Scientist: The target is an LpdD-like chaperone-like domain-containing protein from Eubacteriales: MDLEVKVGSAPCAVRLILTTTQGRGLCGFLTGGEAHVGGVAYAVPRPKSSGEGLIADLSTICGPGHKDVYAAQTVAKQLCLATNETVCICAGLHLDHASQAQIKEMMDNCTQAAQQAAEAYKKMGGQ

The starting design is an 87-residue minibinder: SSAEERAELRRGFRELIAMIEAKIREVEREYKKTGDEVLLLDLRYLRQLLRWVKEDMNSPDALMIFEMAYERIKEDYYDDFGIEDNN

How does it sit?

Colleague: All the structures and binding outcomes here are computed, not measured. Binder helices 2 and 3 form the interface. Their L49, W52, I65, M68 and A69 surround target Y70, while E55 and D56 meet target H66. Binder V38, L41, R44, Y45 and Q48 follow the target strand from I55 to T60.

Scientist: What do R44H in helix 2 and E67D in helix 3 do together?

Colleague: They are predicted to weaken binding. Binder R44 forms a salt bridge with target D57 and a hydrogen bond to the L58 backbone, while binder E67 hydrogen-bonds to target Q100. Both shorter replacements may fall out of reach, but no reliable pose emerges, and their effects cannot be separated.

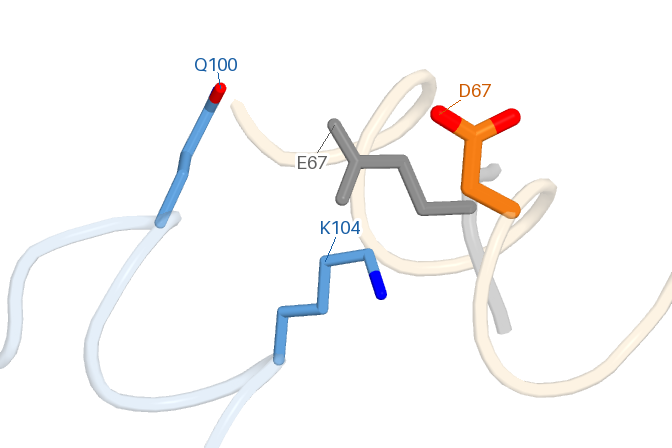
E67D is shown near target Q100 and K104, with the old side chain gray, the new one orange and target residues blue. These views use one predicted model apiece and draw its polar contacts as dashes; some don't hold up in repeat predictions, and the text doesn't count them.

Scientist: What about D56E, in helix 2?

Colleague: Predicted affinity is lower. The aspartate rests against target H66 and hydrogen-bonds to it. Glutamate keeps the charge, so its extra length may be the trouble, though its placement is uncertain.

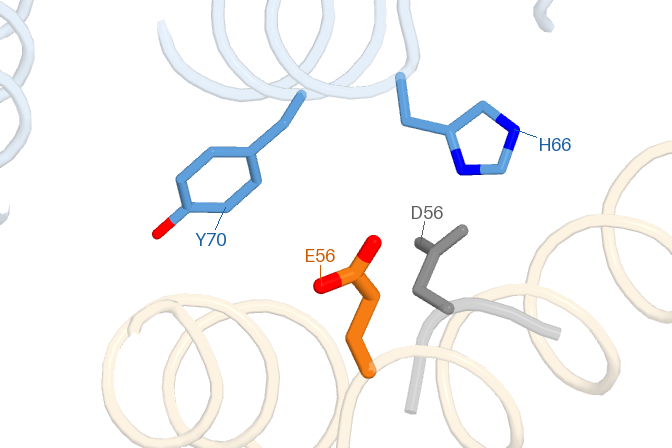
D56E is shown with target H66 and Y70.

Scientist: And W52Q in helix 2, with D61Y in the following loop?

Colleague: That pair is predicted to bind better, giving a new working design. The tryptophan covers target T60, C62, H66, V69 and Y70; glutamine keeps the Y70 contact and hydrogen-bonds to target Q73. Binder D61 has no steady partner, whereas tyrosine lies against target K67 and I103, plausibly burying nonpolar surface. Either mutation could drive the gain.

The binder also shifts. Its D42 gains a salt bridge to target R46 and replaces binder D36 in bonding to target S49. Binder Y45 replaces V38 against target I55, and binder R44 loses its bond to the target backbone.

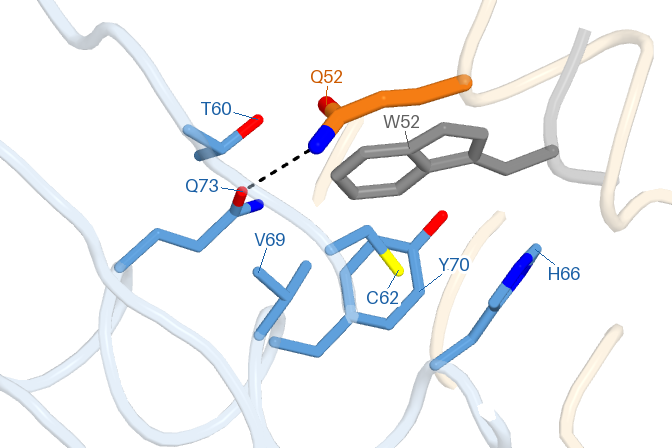
W52Q is shown among target T60, C62, H66, V69, Y70 and Q73.

Scientist: From that design, how does D56N fare?

Colleague: It is predicted to diminish binding. Binder D56 now touches and hydrogen-bonds to both target H66 and Y70. Asparagine retains only the bond to Y70, suggesting that the carboxylate helps hold both rings.

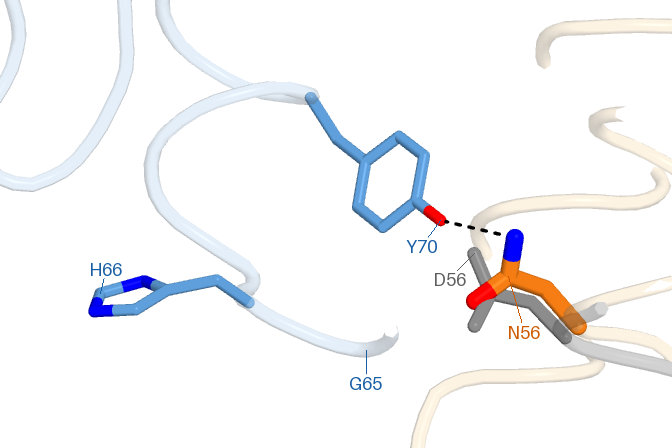
D56N is shown beside target G65, H66 and Y70.

Scientist: And D56H?

Colleague: This too is predicted to bind worse. Histidine keeps the contacts with target Y70 and hydrogen-bonds to the target G65 backbone, but gives up H66, apparently a poor trade.

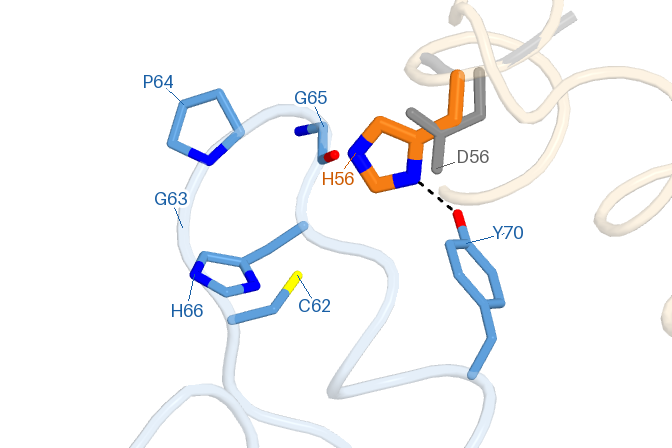
D56H is shown with target residues including G65, H66 and Y70.

Scientist: What does D79N do, in the loop after helix 3?

Colleague: Predicted affinity is far lower. Binder D79 has no consistent target contact and the variant has no dependable pose, so contacts do not explain the drop.

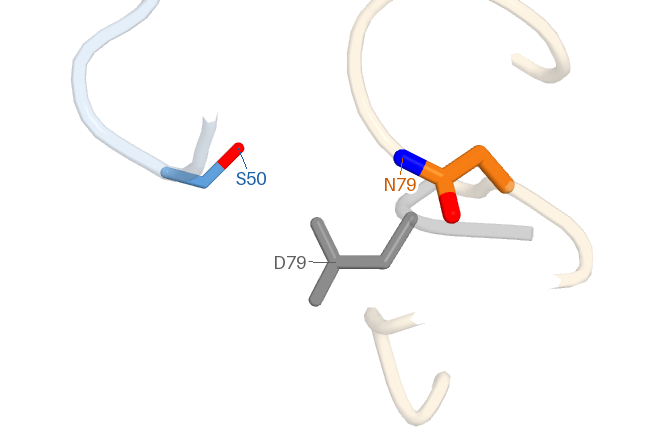
D79N is laid onto the earlier design's pose near target S50.

Scientist: Suppose a step combines Y45N in helix 2 with R72D in helix 3?

Colleague: It is predicted to weaken binding greatly. Binder Y45 lies against target I55 and L58, and binder R72 also leans on L58. Both side chains shrink and one reverses charge, but with no trustworthy pose, this step alone cannot assign blame.

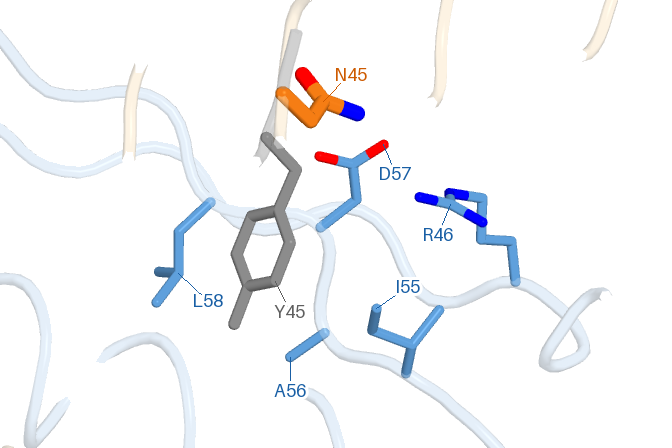
Y45N is overlaid on the earlier pose with target R46, I55, A56, D57 and L58.

Scientist: How about D76E, in helix 3?

Colleague: The variant is predicted to bind far worse. Binder D76 sits against target I55 in the working design. An extra methylene may not fit there, although the new arrangement is unresolved.

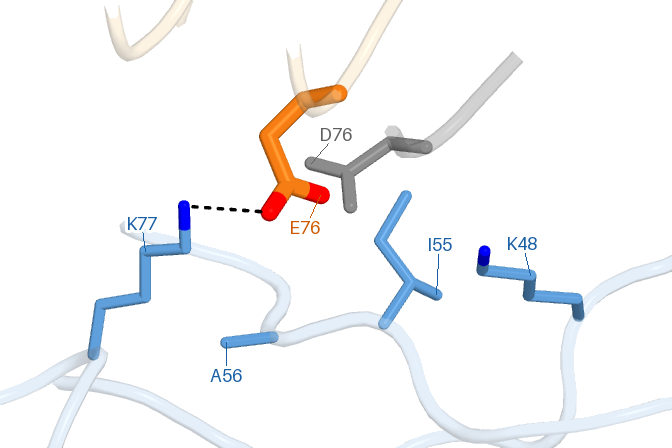
D76E is shown with target K48, I55, A56 and K77.

Scientist: And E55Q, in helix 2?

Colleague: Predicted affinity is about the same, so the mutation is not kept. Glutamate only grazes target H66, while glutamine settles against it and forms a hydrogen bond. An added contact need not bring a net gain.

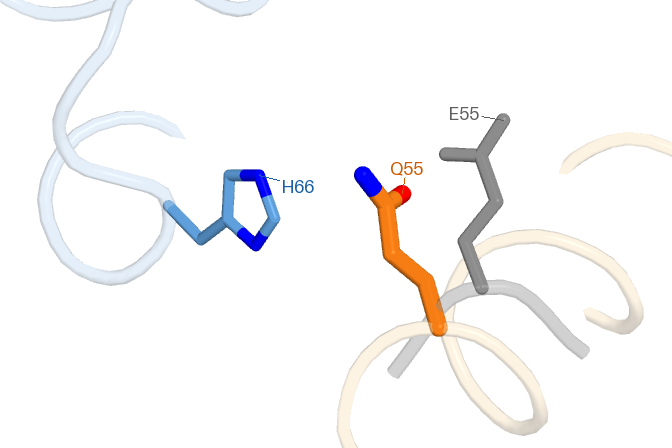
E55Q is shown beside target H66.

Scientist: What happens with R44K and D79E together?

Colleague: They are predicted to diminish binding sharply. Binder R44 now only brushes target D57, and binder D79 lacks a stable partner. Both charges are preserved, yet the variant cannot be placed reliably, and those sparse contacts offer no explanation.

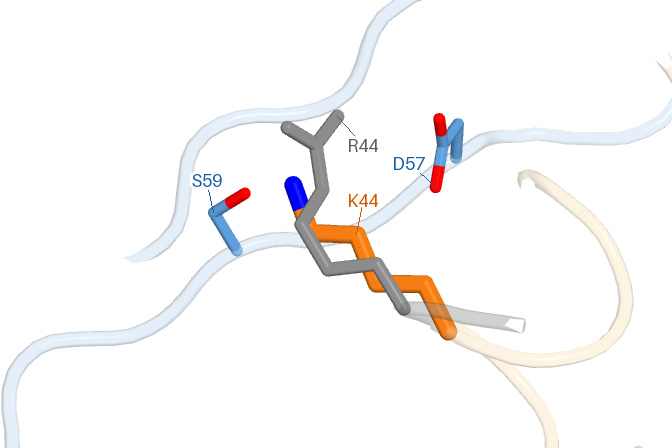
R44K is shown near target D57 and S59.

Scientist: What about R72K alone?

Colleague: Predicted affinity is lower. Arginine rests on target L58, and lysine leaves the pose in doubt. Positive charge seems insufficient here; arginine's reach or flat guanidinium group may matter.

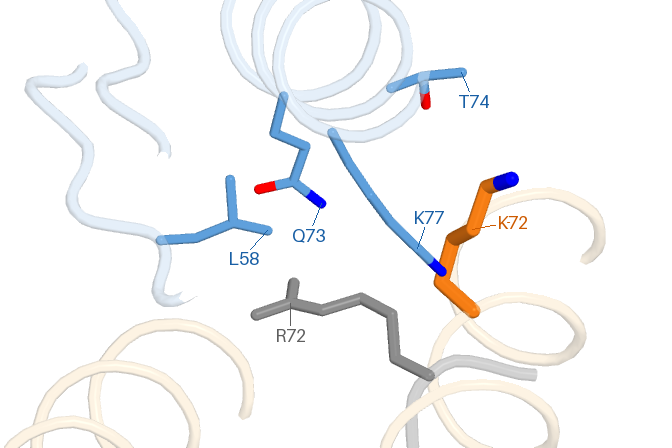
R72K is shown with target L58, Q73, T74 and K77.

Scientist: And L41V in helix 2 with Y77L in helix 3?

Colleague: That design is predicted to bind much worse. Binder L41 contacts target R46, and binder Y77 contacts target I55. Smaller side chains could leave gaps at either site, but there is no convincing pose to confirm it.

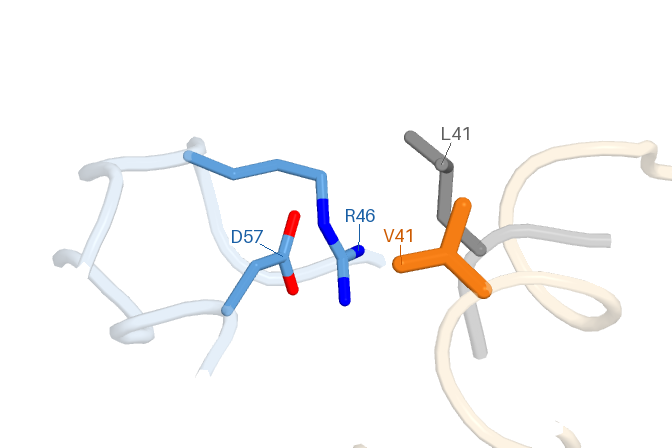
L41V is shown near target R46 and D57.

Scientist: What does Y45N do by itself?

Colleague: It is predicted to strengthen binding greatly, and it joins the working design. Tyrosine's packing against target I55 and L58 gives way to a hydrogen bond from asparagine to target D57, while binder Q48 loses its bond to the target T60 backbone. A small polar group appears to suit this strand. The result also implicates R72D in the earlier pairing, since that is all that separates the two variants.

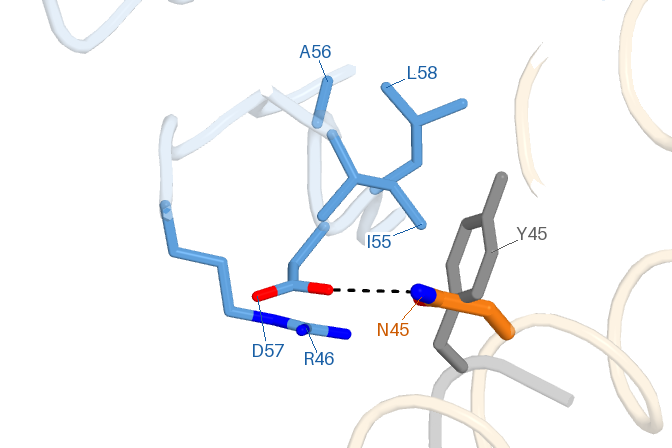
Y45N is shown among target R46, I55, A56, D57 and L58.

Scientist: Building on that, how does I65T in helix 3 fare?

Colleague: Predicted affinity is lower. Both side chains touch target Y70, but the smaller, more polar threonine probably offers its ring less hydrophobic surface.

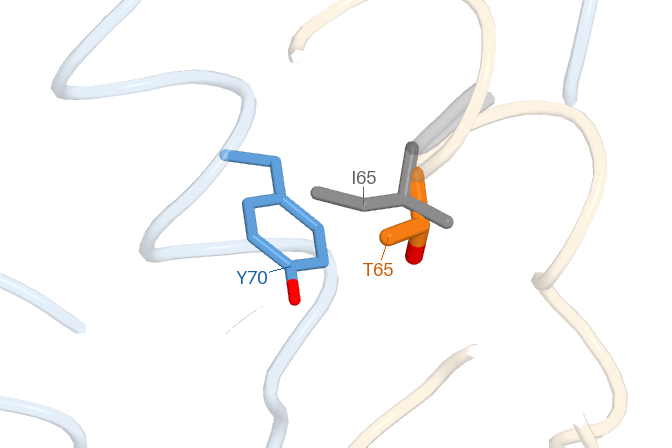
I65T is shown against target Y70.

Scientist: And E75V with D76S, further along that helix?

Colleague: Together they are predicted to weaken binding severely. Both original acids form salt bridges with target K77. Binder E75 also hydrogen-bonds through its backbone to target K48, and binder D76 touches target I55. Losing both charges plausibly loosens this end, though the variant has no credible pose and neither mutation is isolated.

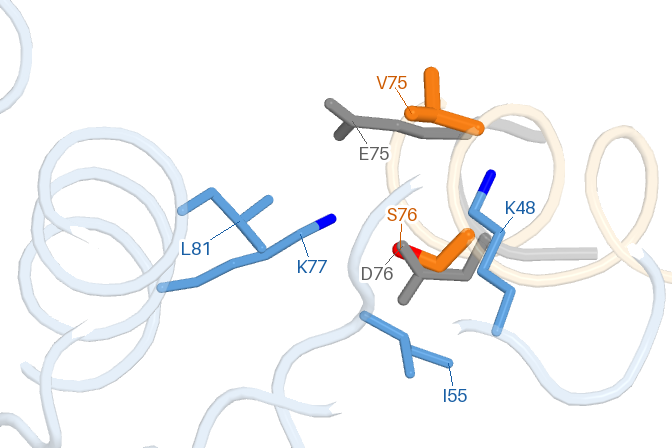
D76S and E75V are laid onto the earlier pose near target K48, I55, K77 and L81.

Scientist: What about I65F?

Colleague: It is predicted to bind worse. Phenylalanine still meets target Y70, but binder Q48 loses its bond to the target L58 backbone, binder D56 stops packing against target H66, and binder Y61 trades target K67 for Q100. The bulkier ring seems to disturb the wider fit.

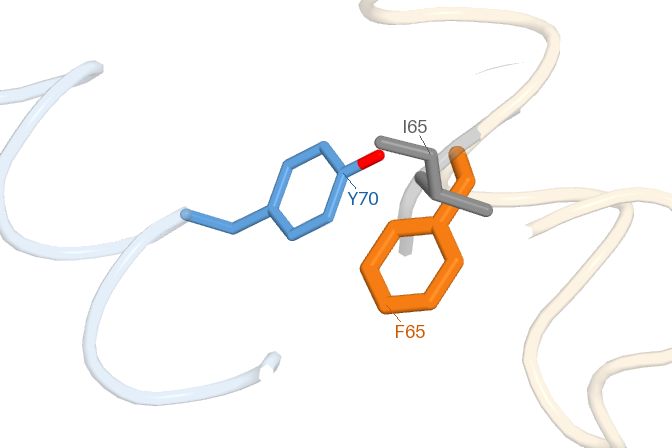
I65F is shown against target Y70.

Scientist: And D79I?

Colleague: Predicted binding is essentially unchanged, and D79 stays. Either residue only skims target K48, and a new contact between binder M64 and target I103 brings no evident benefit. In this design, at least, position 79 seems not to need a charge.

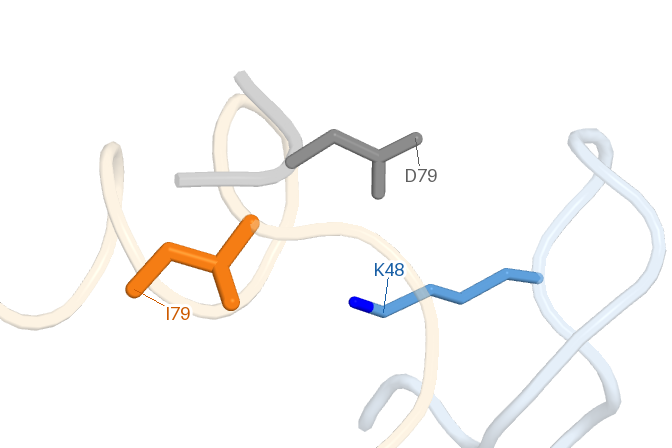
D79I is shown near target K48.

Scientist: What does E55R do?

Colleague: It is predicted to boost binding and is carried forward. Where glutamate scarcely reaches target H66, arginine lies against it and hydrogen-bonds to both H66 and target Y70. Binder M64 also gains contact with target I103. Since E55Q engages H66 and D79I adds that M64 contact, each without a predicted gain, the bond to Y70 or the positive charge is the likelier cause.

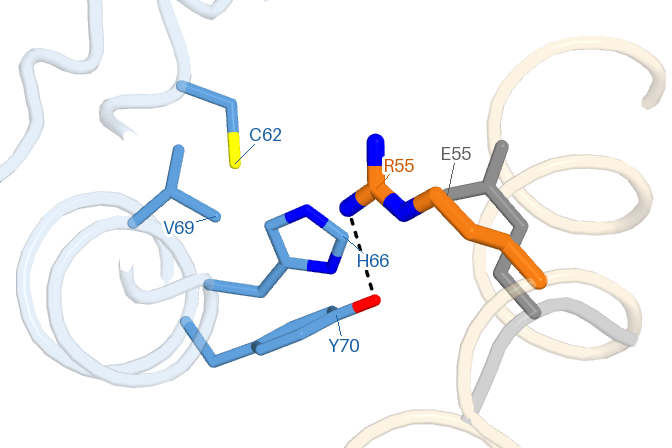
E55R is shown with target C62, H66, V69 and Y70.

Scientist: Which design comes out best overall?

Colleague: The one carrying Y45N, W52Q, E55R and D61Y, whose predicted affinity is far higher than at the start: SSAEERAELRRGFRELIAMIEAKIREVEREYKKTGDEVLLLDLRNLRQLLRQVKRDMNSPYALMIFEMAYERIKEDYYDDFGIEDNN

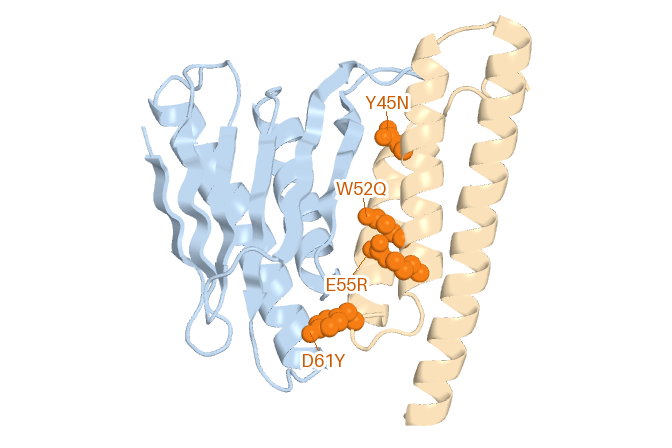
The final complex is shown with the target pale blue, the binder pale orange and the side chains that differ from the start as orange spheres.

Scientist: So what does this target want from a binder?

Colleague: The predictions favor surrounding target Y70 with both hydrogen bonds and nonpolar packing. Binder R55 and D56 link it with target H66, binder Q52 links it with target Q73, and binder M64, I65 and M68 supply hydrophobic surface. Nearby, the aromatic binder Y61 covers target K67 and I103.

Along the target strands, they favor a small amide at binder 45 for target D57, an acid at 42 and leucine at 41 for target R46, arginine at 72 on target L58, and tyrosine at 77 on target I55. Binder acids at 75 and 76 pair with target K77, and binder D80 with target K48.

They disfavor swapping binder D56 for glutamate, asparagine or histidine, I65 for threonine or phenylalanine, or removing the acids at 75 and 76 together. Even the conservative R72K, D76E and D79N lower predicted affinity, so similar chemistry is no guarantee of a similar fit.